# Recognizing an mRNA Interferase with an Antibody Fv

The site on this mRNA interferase from Bacillaceae posed a problem of mixed chemistry. An acidic helix, a largely hydrophobic tail and a lysine-bearing loop lay together, so one antibody surface had to accommodate charged groups, nonpolar side chains and exposed backbone. All structures and binding effects described here were computed, not measured in a laboratory.

Target sequence: MNVNKGDVYLADLGKGIESEQGGIRPVVIVSNHINNCYSPTVTIVPVTGQITEAKLPTHVELGFLINQERKSVVLVEQIKTISKKRLLQFITSLDSKLIDEIDDSISIQMQLVDF

Starting Fv: VH: QVQLQQSDAELVKPGASVKISCKASGYDFTRYFMHWAKQKPEQGLEWIGYINPSTGRTKYNEKFKGKATLTADKSSSTAYMQLNSLTSEDSAVYFCKRGSVGHWGQGTTLTVSS VL: DIQMTQSPASLSVSVGETVTITCRASENILGRLAWYQQKQGKSPQLLVYAADKLADGVPSRFSGSGSGTQYSLKINSLQSEDFGSYYCQHYSRYFLTFGGGTRLEIK

Co-folded model of the target and the binder:
Amino acid sequence: MNVNKGDVYLADLGKGIESEQGGIRPVVIVSNHINNCYSPTVTIVPVTGQITEAKLPTHVELGFLINQERKSVVLVEQIKTISKKRLLQFITSLDSKLIDEIDDSISIQMQLVDF
Amino acid sequence: QVQLQQSDAELVKPGASVKISCKASGYDFTRYFMHWAKQKPEQGLEWIGYINPSTGRTKYNEKFKGKATLTADKSSSTAYMQLNSLTSEDSAVYFCKRGSVGHWGQGTTLTVSS
Amino acid sequence: DIQMTQSPASLSVSVGETVTITCRASENILGRLAWYQQKQGKSPQLLVYAADKLADGVPSRFSGSGSGTQYSLKINSLQSEDFGSYYCQHYSRYFLTFGGGTRLEIK
């Protein structure tokens, strides 16, 4: 299964606890090319439609890219590793501007840069 | 000791542009976002926007979109704010600040006068 | 947008008195609030961050408190060098919002 950084897949995240994003939802692939080619796992950030605007510096707005009827937001602070077997369906690929924005948010989450 | 040294006060005519500098020292310039704020006399502070100096990515307060342009030069550890199409409403003290909370530059007074 | 409502706008007090300044956020800011002191013609100086943590070098007569939408700065035994302006600022979003300020004057 070949996936690329910036791809959006529908994924089964299983049951979350408290504010964890769970269930079947869109995710963005954020793992590097070597991982995506050779590992049985990928690193992802979940997408939600429950908020329509960024609230934190680690949020990235997708607008209507995923769903023409509902604005969505990437919750970068909920970054996690999942099995490729959890990936159900390819949705789209994000442009380089959105990928860069997500990378910035990962850097904030990991404190590689202080907001 | 963290220092943010801003460029000198500017006196300019309406319609001109200015570029205010903020030279950072005493820390790793790429490890902190640089924010900018405006303060008019006897008025509060307004947030203008930020730049991530490591990537050049910016975000602006909607009120300042089109007015302000933020850039950064990693090699000189200097952040810049360009203000365009100046009017008397742009007369203020402008500050750079390191990160969302903490250290401020000394301020740059901009006077826009006919 | 988050509005920061600061009160009082001005306050006239004597040295040695205790002062409380309040700041209300229009939304929960999760304790991500700073207090600054600004002297005439100077840049703001950090007093308190994370609602209740004193910045390095700030005298212990300053203290911050609060949570959710309600926050306070308290100055015990006011000193002559404490007169000036005070601002609250949230940093719970990707944007920053400042309170309107409090001018603290000698009575």
């Amino acid at each position: 299964m070949n996936v690329n950084k910036g791809d959006v897949y529908l994924a089964d995240l299983g049951k979350g606890i408290e504010s964890e994003q769970g269930g079947i939802r869109p995710v963005v692939i954020v793992s590097n090319h070597i991982n995506n080619c050779y590992s049985p796992t990928v690193t992802i950030v979940p997408v939600t439609g429950q908020i329509t605007e960024a609230k934190l510096p680690t949020h990235v707005e997708l607008g209507f890219l995923i769903n023409q009827e509902r604005k969505s937001v990437v919750l970068v602070e909920q970054i996690k590793t999942i099995s490729k077997k959890r990936l159900l369906q390819f949705i789209t690929s994000l442009d380089s501007k959105l990928i860069d924005e997500i990378d910035d948010s990962i850097s904030i989450q990991m404190q590689l840069v202080d907001f | 000791q963290v220092q943010l040294q801003q460029s000198d006060a500017e006196l300019v005519k309406p319609g001109a542009s200015v570029k205010i500098s903020c030279k950072a020292s005493g820390y790793d310039f790429t490890r902190y976002f640089m924010h900018w704020a405006k303060q008019k006399p006897e008025q509060g502070l307004e947030w203008i926007g930020y730049i991530n100096p490591s990537t050049g990515r910016t975000k602006y307060n909607e009120k300042f979109k089109g007015k302000a342009t933020l850039t950064a030069d990693k090699s000189s550890s200097t952040a810049y704010m360009q203000l365009n199409s100046l009017t008397s409403e742009d007369s203020a003290v402008y500050f750079c600040k390191r990160g969302s909370v903490g250290h401020w530059g000394q301020g740059t007074t901009l006077t826009v006068s006919s | 947008d988050i509005q920061m409502t600061q009160s009082p706008a001005s306050l006239s007090v004597s040295v040695g008195e205790t002062v409380t300044i309040t700041c209300r956020a229009s939304e929960n800011i999760l304790g991500r609030l700073a207090w600054y002191q600004q002297k005439q013609g100077k840049s703001p100086q950090l007093l308190v961050y994370a609602a209740d943590k004193l910045a390095d070098g700030v005298p212990s007569r300053f203290s911050g408190s609060g949570s959710g939408t309600q926050y306070s700065l308290k100055i015990n035994s006011l000193q002559s060098e404490d007169f000036g302006s005070y601002y609250c600022q949230h940093y719970s979003r990707y944007f920053l919002t400042f309170g309107g300020g409090t001018r603290l004057e000698i009575k």

Binder residues carry H: or L: for the heavy or light chain, numbered sequentially along each; unprefixed residues belong to the target. Each round modified the best design so far, called the reference, and was compared with it. The starting Fv was the first reference.

## The lysine loop and the tail

Round 1 changed R to V at position L:93, in CDR-L3, and predicted affinity slipped. Valine lay against K55 as arginine had, and new contacts appeared from L:N28 and L:L30 to A54 and from L:Y94 to F115. These additions did not explain the decline.

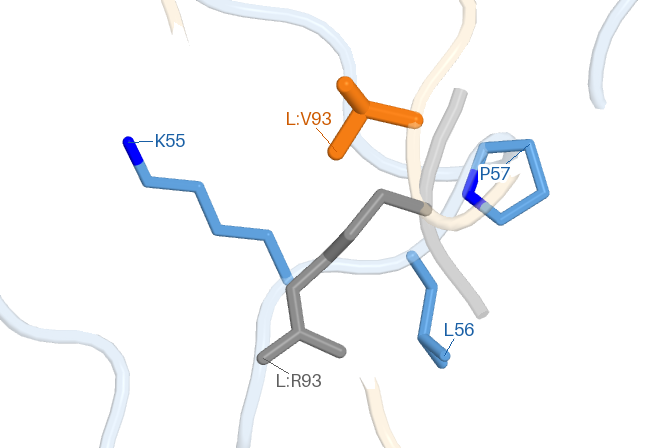
R to V at position L:93 beside K55, L56 and P57, with the old side chain gray, the new one orange and target residues blue. These views use one predicted model apiece and draw its polar contacts as dashes; only those that persist from model to model count as bonds in the text.

In round 2, S to V at position H:100 greatly weakened predicted affinity. This CDR-H3 serine had rested against F115, their backbones hydrogen-bonded. The variant could not be placed reliably on the target, perhaps because a branched side chain crowded that close approach.

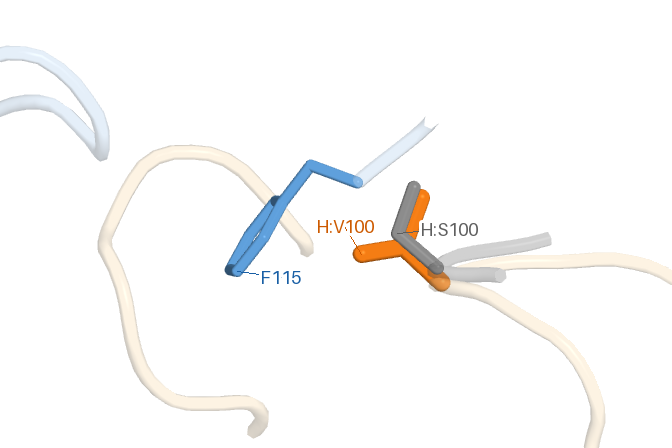
S to V at position H:100, with F115.

## The acidic helix

Round 3 substituted R to F at position H:57, in CDR-H2, which according to the prediction made the binder far worse at holding the target. Arginine had lain along D100, E101 and D104, forming a salt bridge to the last. No convincing complex emerged with phenylalanine, whose ring offered these carboxylates neither positive charge nor hydrogen bonds.

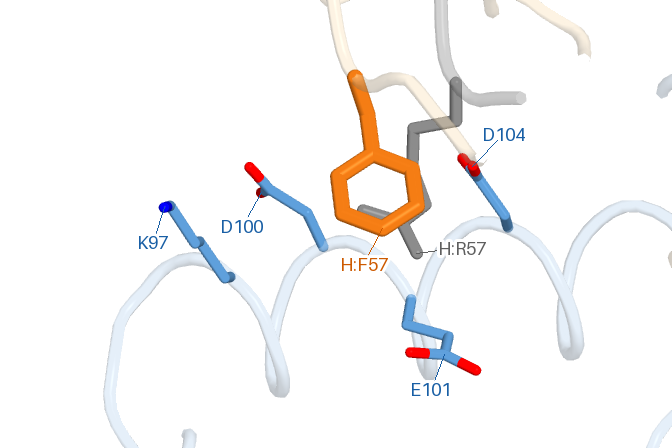
R to F at position H:57, with K97, D100, E101 and D104.

For S to R at position H:54, in round 4, the computed consequence was a gain in binding. Serine had made no lasting contact, whereas arginine formed a salt bridge with D104 and a hydrogen bond with S107. Its reach and charge apparently suited the acidic helix. Elsewhere, L:Y94 gained packing and a backbone hydrogen bond with K55. This variant became the reference.

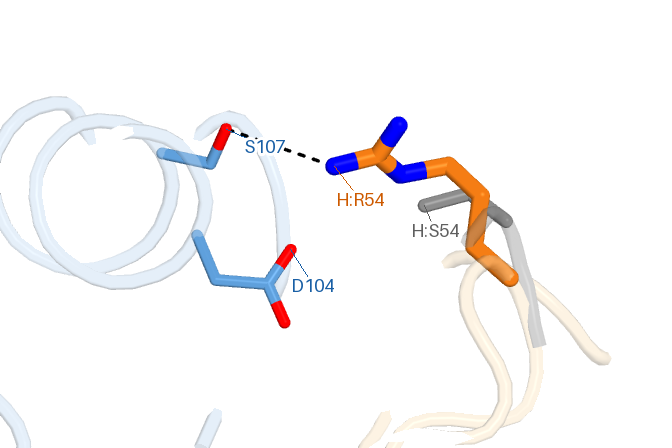
S to R at position H:54, with D104 and S107.

## The tail and its neighbours

Introducing F to I at position H:33 and S to R at position H:100, in round 5, sharply lowered predicted binding. The CDR-H1 phenylalanine had covered I108, V113 and F115 while its backbone bonded to that of D114. No dependable pose remained. Losing the ring or crowding F115 with arginine could each have been responsible.

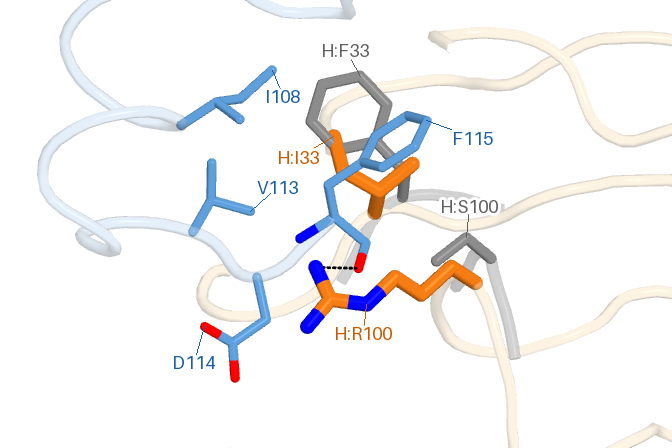
F to I at position H:33 and S to R at position H:100, with I108, V113, D114 and F115.

When round 6 changed Y to R at position L:91, in CDR-L3, modelled affinity fell steeply. Tyrosine had no persistent target contact, and arginine only grazed P57 and F115, yet the pose shifted. New contacts, including a salt bridge from L:E27 to K55, came at the expense of hydrogen bonds from H:T55 to D104 and from L:Y94 to K55. The tyrosine may have supported the interface indirectly.

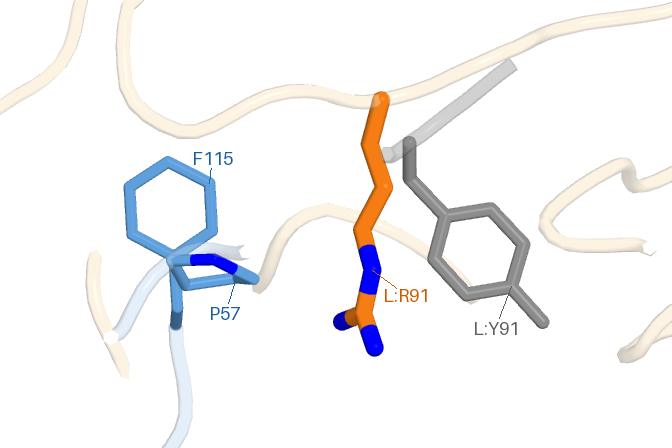
Y to R at position L:91, with P57 and F115, the old binder laid onto the new pose.

## Around D104

Round 7 paired N to D at position H:52 with R to Y at position L:93, and greatly weakened predicted affinity. The CDR-H2 asparagine had hydrogen-bonded to D104; aspartate set a like charge beside it, and H:T55 lost its hold there too. The tyrosine touched L56 as well as K55. Repulsion was a plausible cause, though neither substitution was isolated.

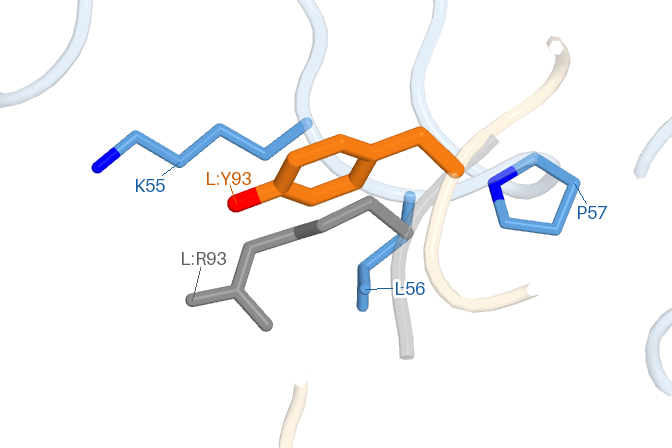
R to Y at position L:93, with K55, L56 and P57.

Round 8 combined N to D at position H:52 with G to A at position H:99, leaving the binder, by prediction, much worse at holding the target. No credible pose was found. Besides the possible repulsion from D104, a methyl group had been added where the CDR-H3 glycine just brushed F115, so the cause remained ambiguous.

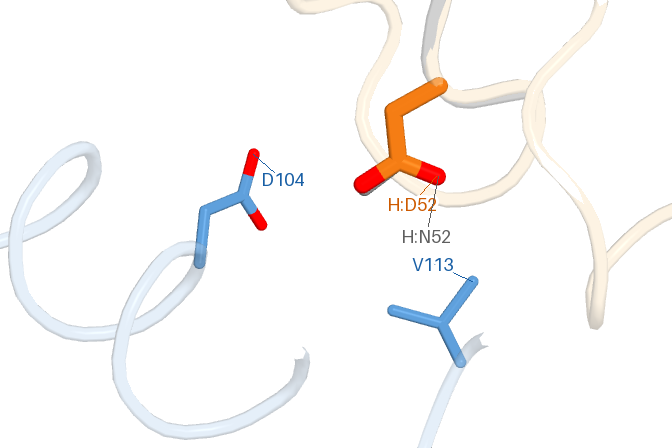
N to D at position H:52, with D104 and V113, the variant laid onto the earlier design's pose.

## Aromatic contacts with tail and loop

In round 9, F to W at position H:33 and T to Y at position H:55 brought a large computed loss of binding. Phenylalanine had fitted against the tail, and the CDR-H2 threonine had touched and hydrogen-bonded to D104. Both replacements were bulkier, and either might have explained why the complex could no longer be modelled with confidence.

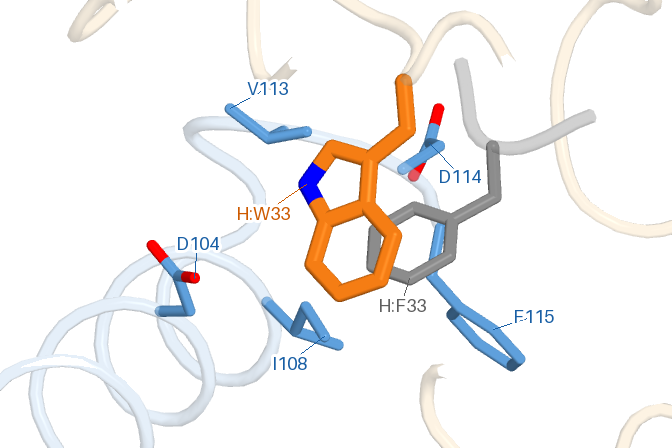
F to W at position H:33, with D104, I108, V113, D114 and F115.

Introducing F to Y at position H:33 and Y to W at position H:50, in round 10, lowered expected binding substantially. The new tyrosine kept I108, F115 and the backbone bond to D114 but lost V113. Tryptophan, in CDR-H2, still met F115. However, H:R54, H:T55 and H:R57 each lost an interaction with D104, suggesting that the pair disturbed the fit against the helix.

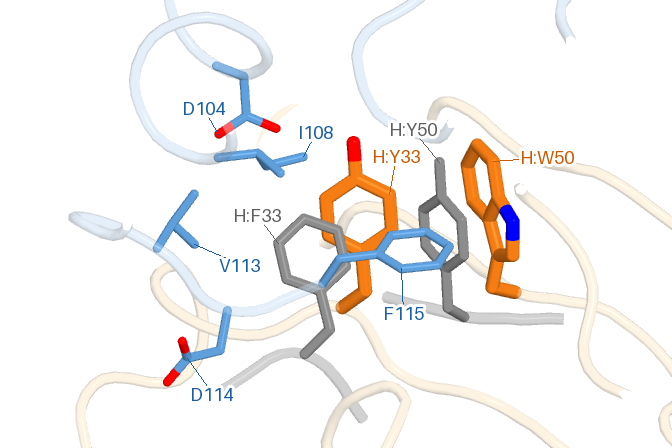
F to Y at position H:33 and Y to W at position H:50, with D104, I108, V113, D114 and F115.

With Y to P at position L:94, in round 11, predicted affinity dropped sharply. The CDR-L3 tyrosine had spanned A54, K55 and P57 and bonded to the K55 backbone. Proline, lacking both an aromatic ring and a backbone NH, lay against F115 instead. The pose moved, and the salt bridge from H:R54 to D104 disappeared.

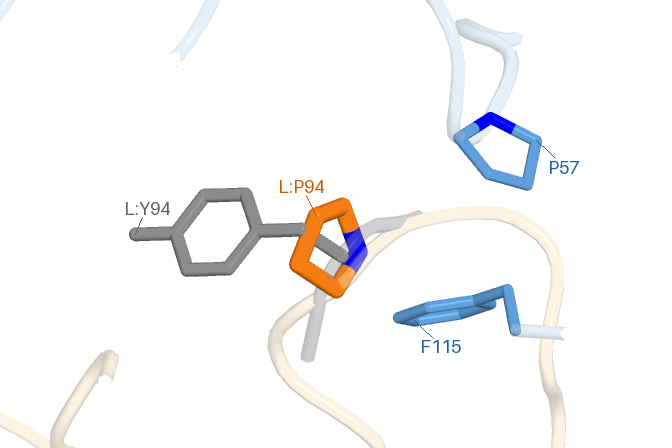
Y to P at position L:94, with P57 and F115, the old binder laid onto the new pose.

Round 12 joined Y to H at position H:32 with F to Y at position H:33, both in CDR-H1, and improved predicted affinity. Histidine retained the old contact with D114 and added a hydrogen bond to it. Tyrosine preserved all of phenylalanine's contacts, although H:R57 lost its packing on D104. Neither substitution could be credited alone, but tyrosine at H:33 evidently could be accommodated. Both entered the reference.

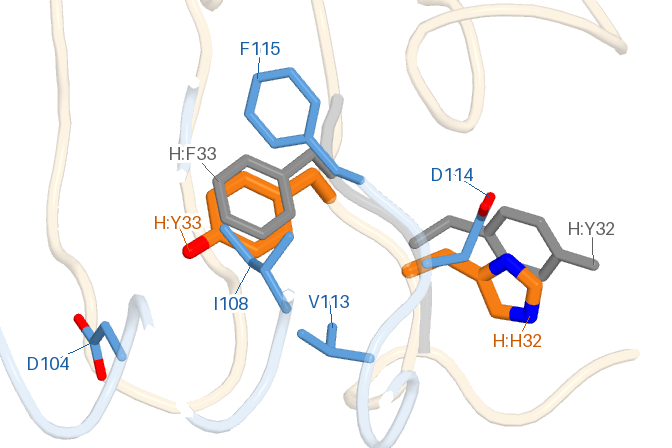
Y to H at position H:32 and F to Y at position H:33, with D104, I108, V113, D114 and F115.

## The lysine loop and D114

Round 13 repeated Y to R at position L:91 on the new reference, and the prediction was a binder worse at holding the target. Arginine now packed against P57, but the pose again shifted, gaining the L:E27 salt bridge and losing the same two hydrogen bonds as in round 6. The repetition supported a structural role for the tyrosine.

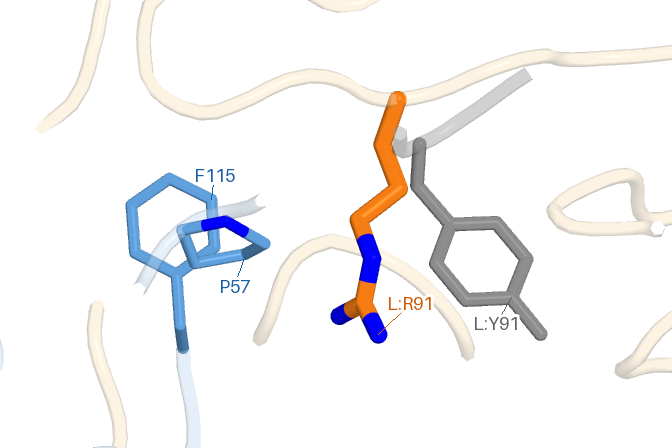
Y to R at position L:91, with P57 and F115, the old binder laid onto the new pose.

For Y to W at position L:94, in round 14, the computed result was a gain in binding. Tryptophan kept tyrosine's contacts, extended them to L56 and added a hydrogen bond to the A54 backbone. Its broader ring and indole NH probably suited this loop, although H:R31 lost a bond to the L112 backbone. The variant became the reference.

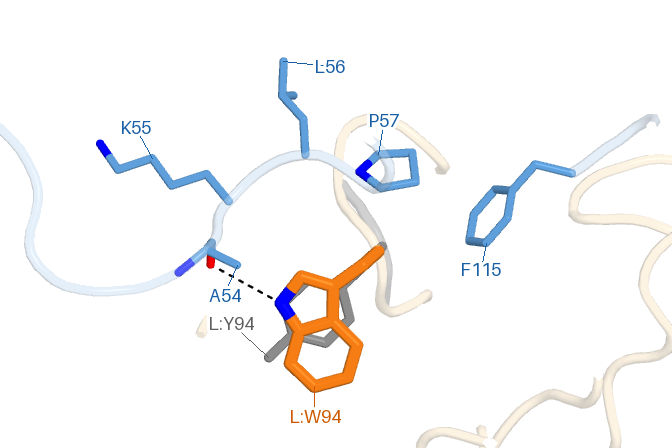
Y to W at position L:94, with A54, K55, L56, P57 and F115.

Introducing H to V at position H:32, in round 15, left predicted binding essentially intact. Valine still touched D114 but could not form histidine's hydrogen bond, which therefore seemed dispensable. The reference kept histidine.

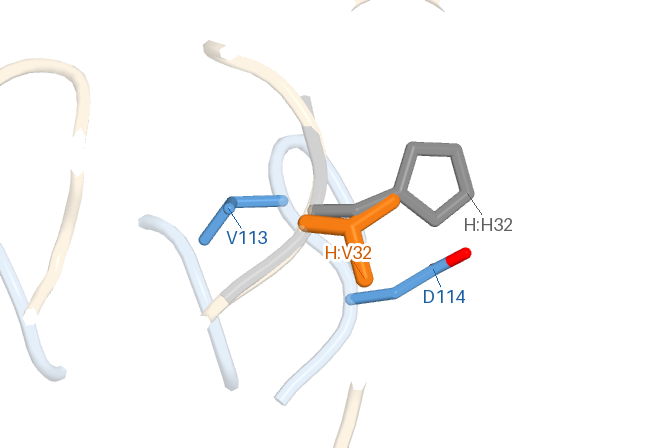
H to V at position H:32, with V113 and D114.

## What the site asked of a binder

The best design was that of round 14, carrying H:H32, H:Y33, H:R54 and L:W94. Its interface was modelled confidently, and its predicted binding was far better than that of the starting Fv.

Final Fv: VH: QVQLQQSDAELVKPGASVKISCKASGYDFTRHYMHWAKQKPEQGLEWIGYINPRTGRTKYNEKFKGKATLTADKSSSTAYMQLNSLTSEDSAVYFCKRGSVGHWGQGTTLTVSS VL: DIQMTQSPASLSVSVGETVTITCRASENILGRLAWYQQKQGKSPQLLVYAADKLADGVPSRFSGSGSGTQYSLKINSLQSEDFGSYYCQHYSRWFLTFGGGTRLEIK

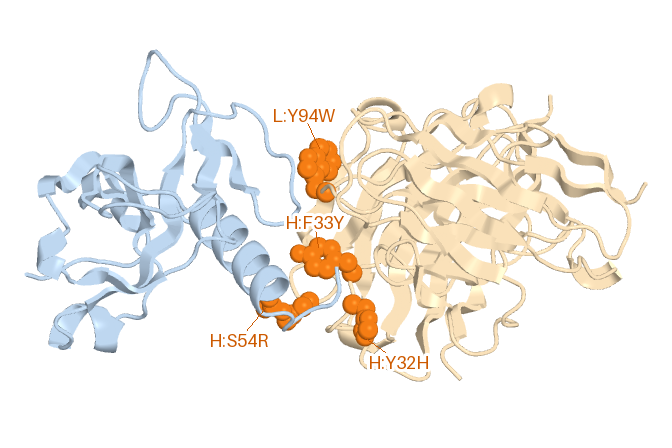
The final complex, with the target pale blue, the binder pale orange and side chains that differ from the start as orange spheres.

At the acidic helix, the predictions favored arginines at H:54 and H:57, pairing with D104 and D100, and retention of the neutral, polar H:N52 and H:T55. They disfavored phenylalanine at H:57 and both variants with aspartate at H:52.

At the tail, they favored phenylalanine or tyrosine at H:33, small residues at H:99 and H:100, and keeping H:H35 and H:Y50 against F115. Backbone hydrogen bonds from H:31, H:33 and H:100 held D114 and F115, while H:32 tolerated histidine or valine. Every variant that enlarged H:50, H:99 or H:100 fared poorly, though only H:100 was tested alone.

At the lysine loop, they favored tryptophan at L:94, with its broad packing and bonds to the target backbone, supported by L:Y91 and L:R93. Proline at L:94 and arginine at L:91 were best avoided, since both shifted the pose and gave up established contacts for new ones.